User: The target is the HTH-type transcriptional repressor NsrR from Wohlfahrtiimonas: MQLTQQTDYAFKTMIYVASYPDRLVNISEIANYYTISRSHLTKVIAKLNKQGYLTSIRGNQGGLKLGQNPLNINLGQLVRDFEDFPLIECFSSTNQCQVTPQCRIKRIMQDALKSFLQVLDGYCLADIISNPALIGLVRGE

The starting antibody Fv, numbered sequentially along each chain, is: VH: QVQLQESGPGLVKPSQTLSLTCSFSGFGSILYKYDFGWIRQPSGKGLEWLAYIDYRGSTGYNPSLKSRLTISKDTSKNQVSLKITSVTAADTAVYFCARQLGYLFQYWGQGTLVTVSS VL: DIQMTQSTSSLSASVGDRVTITCRASQRIDGFVAWYQQKPGKAVKLLIYYSGYKVSGVPSRFSGSGSGTDYTLTISSLQQEDFATYFCQQYYTEATTFGQGTKLEIK

A model of the two together, with the target as the first chain:
Amino acid sequence: MQLTQQTDYAFKTMIYVASYPDRLVNISEIANYYTISRSHLTKVIAKLNKQGYLTSIRGNQGGLKLGQNPLNINLGQLVRDFEDFPLIECFSSTNQCQVTPQCRIKRIMQDALKSFLQVLDGYCLADIISNPALIGLVRGE
Amino acid sequence: QVQLQESGPGLVKPSQTLSLTCSFSGFGSILYKYDFGWIRQPSGKGLEWLAYIDYRGSTGYNPSLKSRLTISKDTSKNQVSLKITSVTAADTAVYFCARQLGYLFQYWGQGTLVTVSS
Amino acid sequence: DIQMTQSTSSLSASVGDRVTITCRASQRIDGFVAWYQQKPGKAVKLLIYYSGYKVSGVPSRFSGSGSGTDYTLTISSLQQEDFATYFCQQYYTEATTFGQGTKLEIK
């Protein structure tokens, strides 16, 4: 199982912004820090803003800040907002599954997906930023 | 509802081992993912961190007390324990257990008083 | 170890006052400061972490700030229920330490 690039960028963006509670963060500094496309990052940030994870402040002194307290930003929910998890053909929105022997494997894969998301549901953004070693990695030097 | 409750002997004689237990509930189906720690407060004084144990069983100790401390957990009983060897009057305090969030203490028990007296 | 010093052990104030409690670290700690409230017979409460994030349910009158070695907890308009002892904590290192506490008393 592999998470999409958008989900990776969402995590990186949220951790970076949360590392600076006392100032606004501009898109270019995030893009430069992680060496990622500004255009891809802009799309991820727009979705994070729409979902209420970020707040954008316009103007020449503008930027990004968290739209929610890190304690309230659930990691499982963040992943659900960015992923649809087409693990096998029967999971996709174009489901063409008929009566097949694969019905049992579909249920097994759904149970595995539930377990994966349940683990993430136990964590919030505050779990990440309350560890100085992890924040040091994000901020670099 | 997150709840933690400390349990201890109340009175311990000098040179003995102090044993404390923390029971916890209300952490839901992912309880095995939580970190716990111990903090103490001598009468009329500040707070002193003692030890942590993370969800994987990894431990850390206050460097000034490390040689006397042992923290452990029993996930089947939803308990975390702390032992302090060779106690003296300086170990008289209210002892708290807490759920950790990183190095923060998010939820605390009510505390249990332990007196070390000859 | 990093020492946290709360130079004021007791502070008297009236309801409605603005109160500032200070905490100084023995070295730079990059905002890794938390604030706790302790009342007799009650569990200790985490109020503020990472210098300025408030825990859910903490009243808006509480705020935290600071940088480098100097950190503050501010109560903008003191209420009856705010009389308690307040502790700062550095968690910049695994060997976390607390200030000695500031008892806020009614005048």

Advisor: All structures and binding effects here are predictions, not measurements, and may be mistaken.

User: What do VH L101P and F105S do?

Advisor: VH L101 rests against target A126 and D127, while VH F105 has no consistent contact. Computed binding goes down. The mutant cannot be placed reliably on the target; proline may distort the CDR-H3 backbone, though the serine could also contribute.

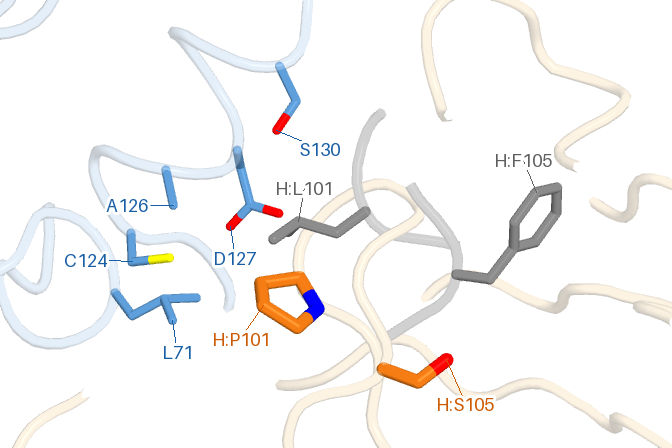
VH L101P and F105S with target L71, A126, D127 and S130, showing old side chains in gray, new ones in orange and the target's in blue. Here and below, any dashes link polar atoms that lie close in one sampled model; only those that persist from model to model count as bonds in the text.

User: How about VH I30R with L101H?

Advisor: VH I30 has no regular partner, and VH L101 meets target A126 and D127. Computed binding stays about level, so the starting design remains the running best. Histidine touches target L71 and C124 and hydrogen-bonds to D127. VL F32 gains target S130, but VH Y103 and VL V55 lose contacts, so the changes may cancel.

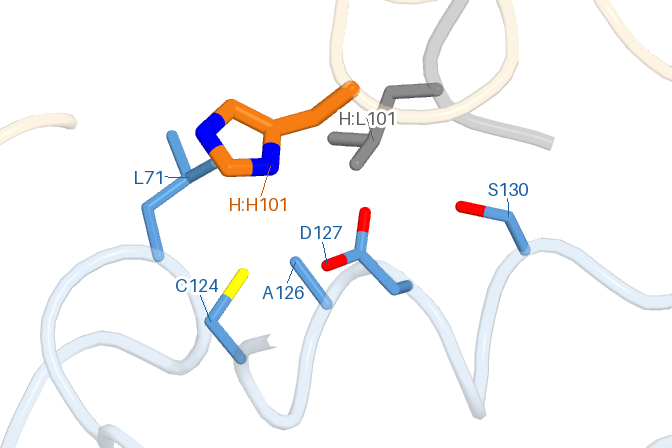
VH L101H with target L71, C124, A126 and D127.

User: And VH G102E with VL F32I?

Advisor: VH G102 grazes target S130, and VL F32 lies against target P132 and I135. Computed binding drops, and no dependable arrangement emerges. Glutamate may crowd a spot suited to glycine, or isoleucine may cover the nonpolar patch less well than a ring.

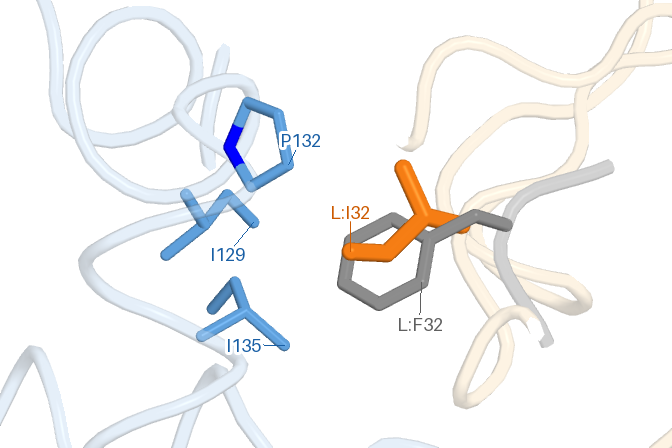
VL F32I with target I129, P132 and I135.

User: What about VH L31V alone?

Advisor: This CDR-H1 leucine has no lasting contact with the target. Computed binding goes up, making this mutant the running best. Valine has no partner either, but neighboring VH I30 now reaches target D121, so the shorter, branched side chain may act by resettling the loop.

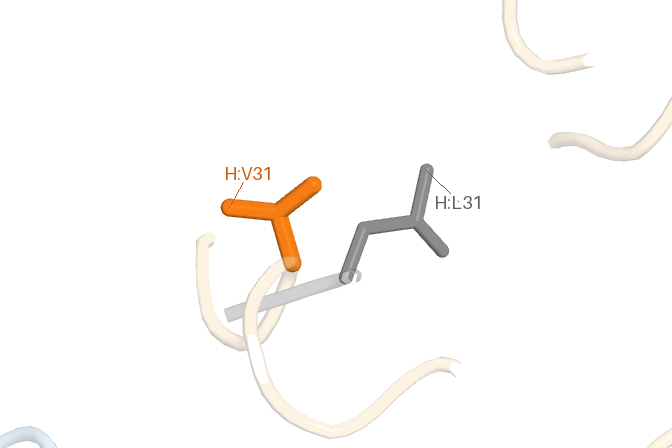
VH L31V, with no target residue near enough to draw.

User: What happens with VH L104N and VL F32W?

Advisor: VH L104 leans on target S130, and VL F32 covers target P132 and I135. Computed binding falls sharply, leaving the mutant's placement uncertain. Polar asparagine may spoil the leucine's fit, or tryptophan may be too bulky.

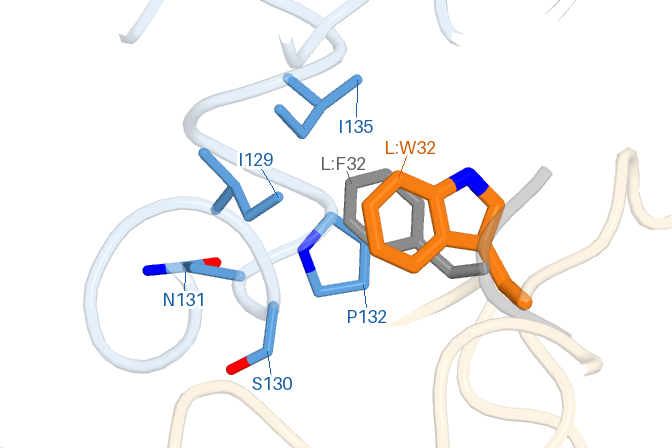
VL F32W with target S130, N131, P132 and I135.

User: And VH I30E with L104I?

Advisor: VH I30 contacts target D121 and G122, and VH L104 contacts target S130. Computed binding is essentially unchanged, and neither mutation is kept. Isoleucine preserves the S130 contact while glutamate loses those at VH position 30, suggesting that they matter little.

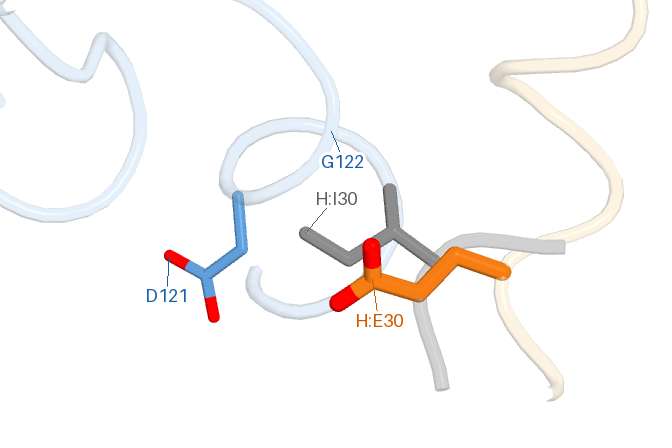
VH I30E with target D121 and G122.

User: How does VH L104D with VL Y92F fare?

Advisor: VH L104 sits against target S130, while VL Y92 in CDR-L3 only brushes target P132. Computed binding goes down a long way, with no trustworthy structure. Burying a charge in place of leucine is a plausible cost, although the lost tyrosine hydroxyl cannot be excluded.

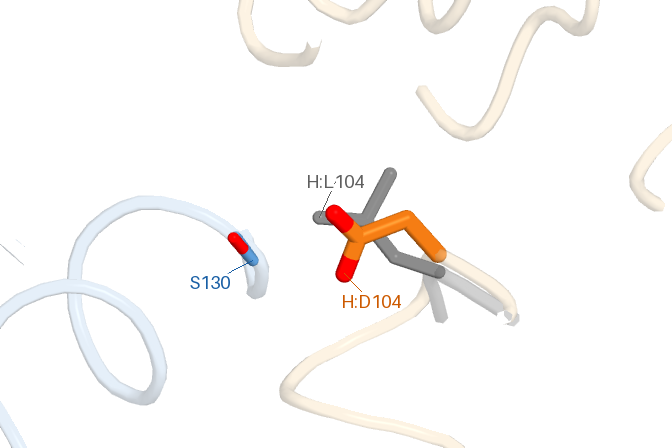
VH L104D near target S130, with the mutant laid onto the earlier design's pose.

User: What about VH Y32S with L101P?

Advisor: VH Y32 lies on target Q118 and V119, and VH L101 on target L71, A126 and D127. There is a large fall in computed binding. The new contacts are unresolved, but removing a ring from CDR-H1 while constraining CDR-H3 could disturb both patches.

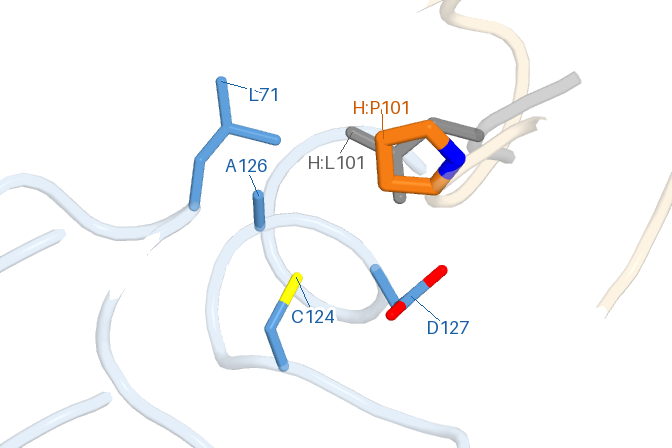
VH L101P with target L71, C124, A126 and D127.

User: And VH Y32S with K33Y?

Advisor: VH Y32 meets target Q118 and V119, and VH K33 meets target G122. Computed binding goes down steeply, without a reliable placement. Both mutants containing Y32S fare badly, which hints that serine cannot replace the ring, though that mutation is not isolated.

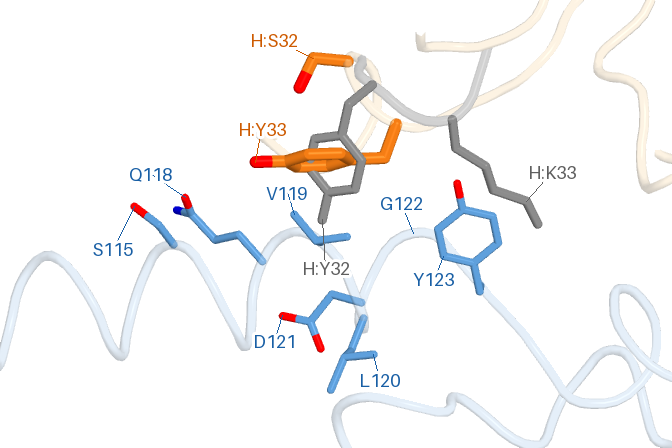
VH Y32S and K33Y with target Q118, V119, G122 and Y123.

User: What do VH Y34H and VL G52L do?

Advisor: Neither original residue holds a stable contact with the target. Computed binding rises, and both mutations join the running best. VL L52 in CDR-L2 settles against target P21 and D22, while VH H34 skims target G122. VH R99 gains a salt bridge to target D127, and VH I30 lets go of target D121. Leucine's added nonpolar surface and the new charge pair could each help.

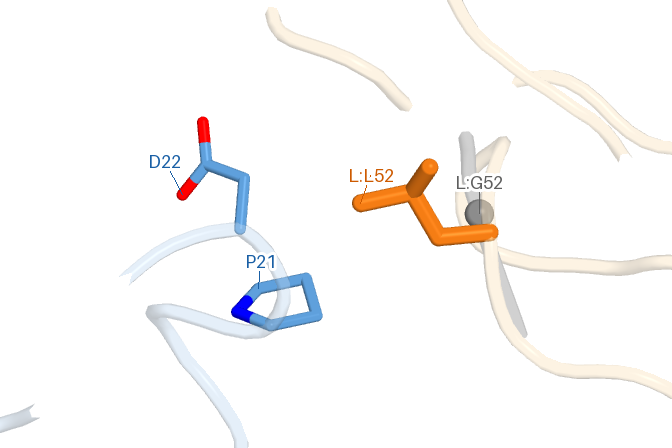
VL G52L with target P21 and D22.

User: How about VH K33R with VL L52D?

Advisor: VH K33 now only grazes target G122 and Y123, while VL L52 covers target P21 and D22. Computed binding goes down. Arginine reaches target V119, but aspartate finds no partner, perhaps repelled by target D22. VL S51 and Y53 gain contacts, yet VL Y49 and S56 lose hydrogen bonds to target L71 and N72.

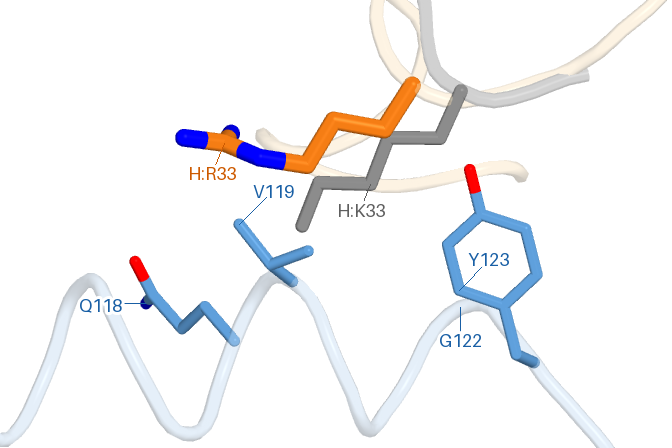
VH K33R with target V119, G122 and Y123.

User: And VH I30T by itself?

Advisor: VH I30 lightly touches target Q118 and G122. Computed binding holds about steady, so the running best stands. Threonine makes no persistent contact, consistent with a peripheral position that accepts varied chemistry.

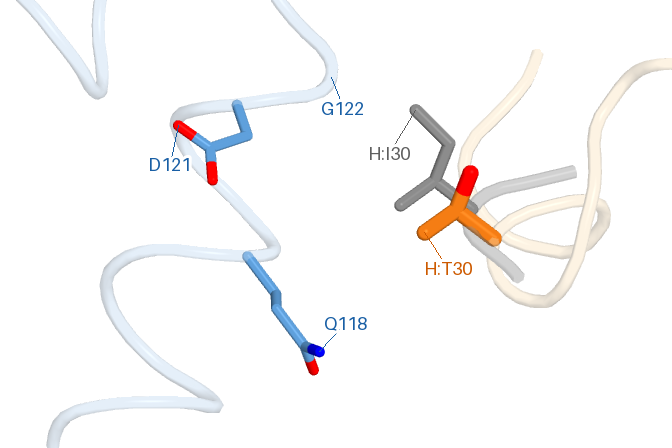
VH I30T with target Q118, D121 and G122.

User: What happens with VL Y49F and Y53L?

Advisor: VL Y49, a framework residue, hydrogen-bonds to target N69 and the L71 backbone and rests on P70, L71 and A126. VL Y53 hydrogen-bonds to the target's A18 backbone and nestles among its P21, L66, P70 and I129. Computed binding declines. Phenylalanine retains only target P70 and L71, and leucine only target P21. Losing the hydroxyls and the reach of the VL Y53 ring probably explains this, though their shares are unknown.

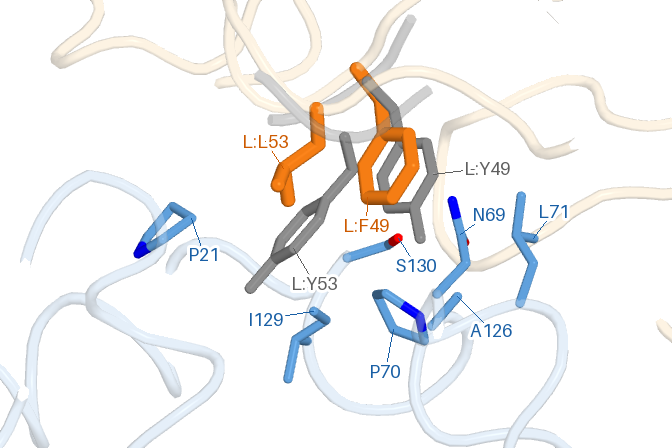
VL Y49F and Y53L with target P21, N69, P70, L71, A126 and I129.

User: What about VH K33Y with Q106A?

Advisor: VH K33 brushes target G122 and Y123, and VH Q106 just reaches target L71. Computed binding goes up, and both are carried forward. VH Y33 lies against target V119 and Y123, with a backbone hydrogen bond to Y123, while alanine stays marginal. VH H34, VH R99 and VL F32 gain contacts as VH Y103, VH L104 and VL Y50 lose some. The ring plausibly suits this nonpolar patch, although alanine may contribute. This also points to VH Y32S as the likelier culprit in the earlier pairing.

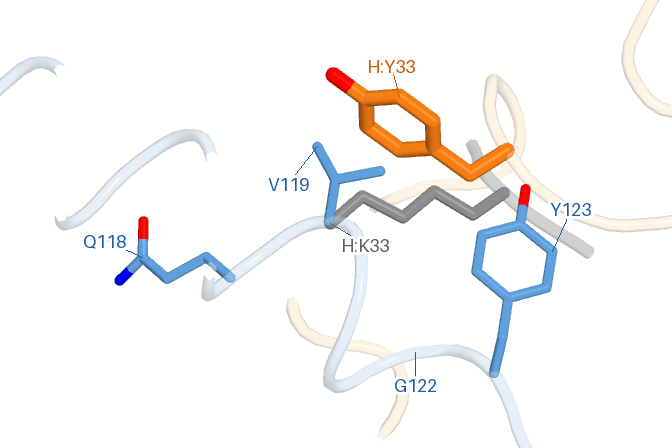
VH K33Y with target V119, G122 and Y123.

User: And VH F105A with VL G31M?

Advisor: Neither original residue engages the target consistently. Computed binding climbs, giving a new running best. VL M31 in CDR-L1 reaches target D22, while VH A105 still has no partner. The flexible methionine may extend the patch covered by VL L52, but an indirect effect of alanine is possible.

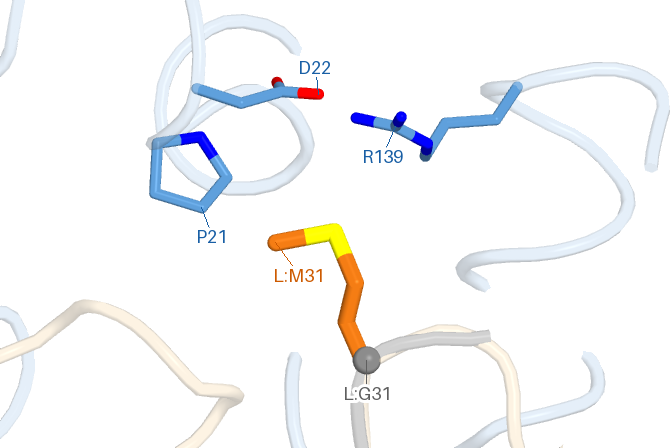
VL G31M with target P21, D22 and R139.

User: How does VH S29F fare?

Advisor: VH S29, in CDR-H1, lacks a regular target contact. Computed binding hardly moves, and serine stays. Phenylalanine finds no partner either, so its extra surface apparently goes unused.

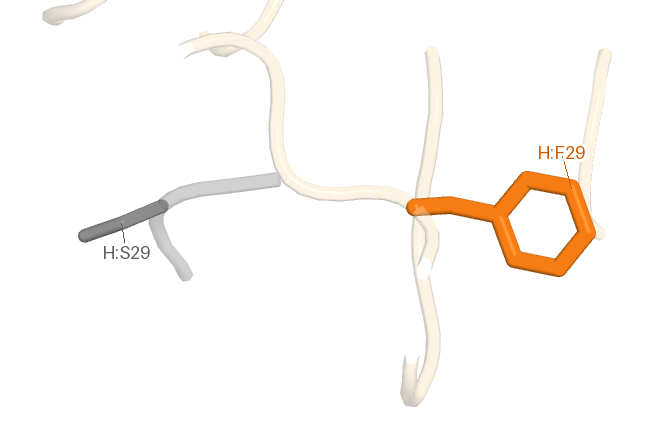
VH S29F, with the old binder laid onto the new pose and no target residue close enough to draw.

User: What do VH L101P and VL L52A do?

Advisor: VH L101 contacts target A126 and D127, and VL L52 contacts target P21 and D22. Computed binding goes down. Proline keeps the leucine's partners here, but alanine scarcely reaches target P21, and VL V55 loses target L71. Shortening VL L52 is the visible cost; any penalty from proline is not evident in its own contacts.

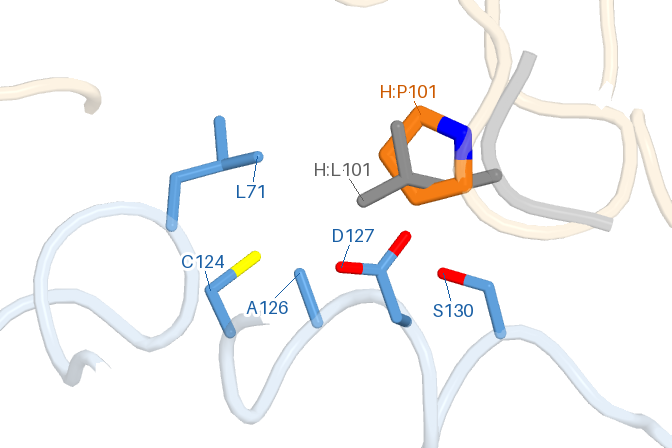
VH L101P with target L71, A126 and D127.

User: Which design is best overall?

Advisor: It carries VH L31V, K33Y, Y34H, F105A and Q106A with VL G31M and G52L. Its computed binding is far above the starting design's, and its interface is confidently modelled.

Its sequence is: VH: QVQLQESGPGLVKPSQTLSLTCSFSGFGSIVYYHDFGWIRQPSGKGLEWLAYIDYRGSTGYNPSLKSRLTISKDTSKNQVSLKITSVTAADTAVYFCARQLGYLAAYWGQGTLVTVSS VL: DIQMTQSTSSLSASVGDRVTITCRASQRIDMFVAWYQQKPGKAVKLLIYYSLYKVSGVPSRFSGSGSGTDYTLTISSLQQEDFATYFCQQYYTEATTFGQGTKLEIK

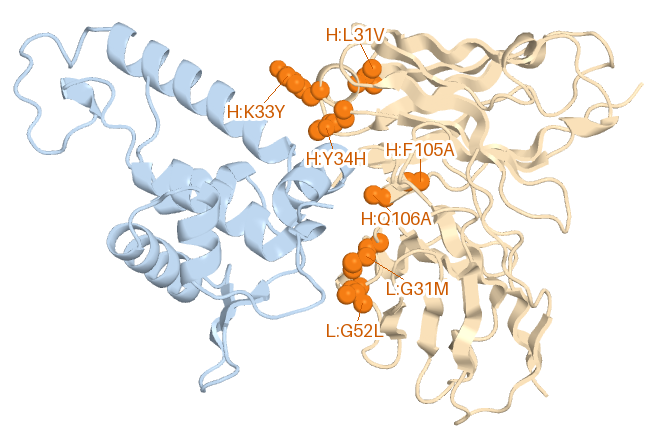
The final complex, with the target pale blue, the binder pale orange and side chains that differ from the start as orange spheres.

User: What does this target want from a binder?

Advisor: The predictions favor tyrosines at VL 49 and 53, which combine ring contacts around target P70 with hydrogen bonds to target N69 and the backbones of A18 and L71. Beside them, target P21 and D22 appear to suit sizeable nonpolar side chains such as VL L52 and M31, while VL F32 covers target P132 and I135.

On VH, they favor Y33 and H34 against target V119, G122 and Y123, with valine at VH 31 and tyrosine retained at VH 32. Target D127 pairs with the positive charge of VH R99. Leucine or histidine serves at VH 101, and leucine or isoleucine at VH 104. The mutations at VH 29 and 30 offer little.

The predictions disfavor mutants with proline at VH 101, glutamate at VH 102, asparagine or aspartate at VH 104, serine at VH 32, a small or acidic residue at VL 52, or replacements for VL F32, Y49 and Y53. Each of these comes paired with another mutation, so its individual cost remains an inference.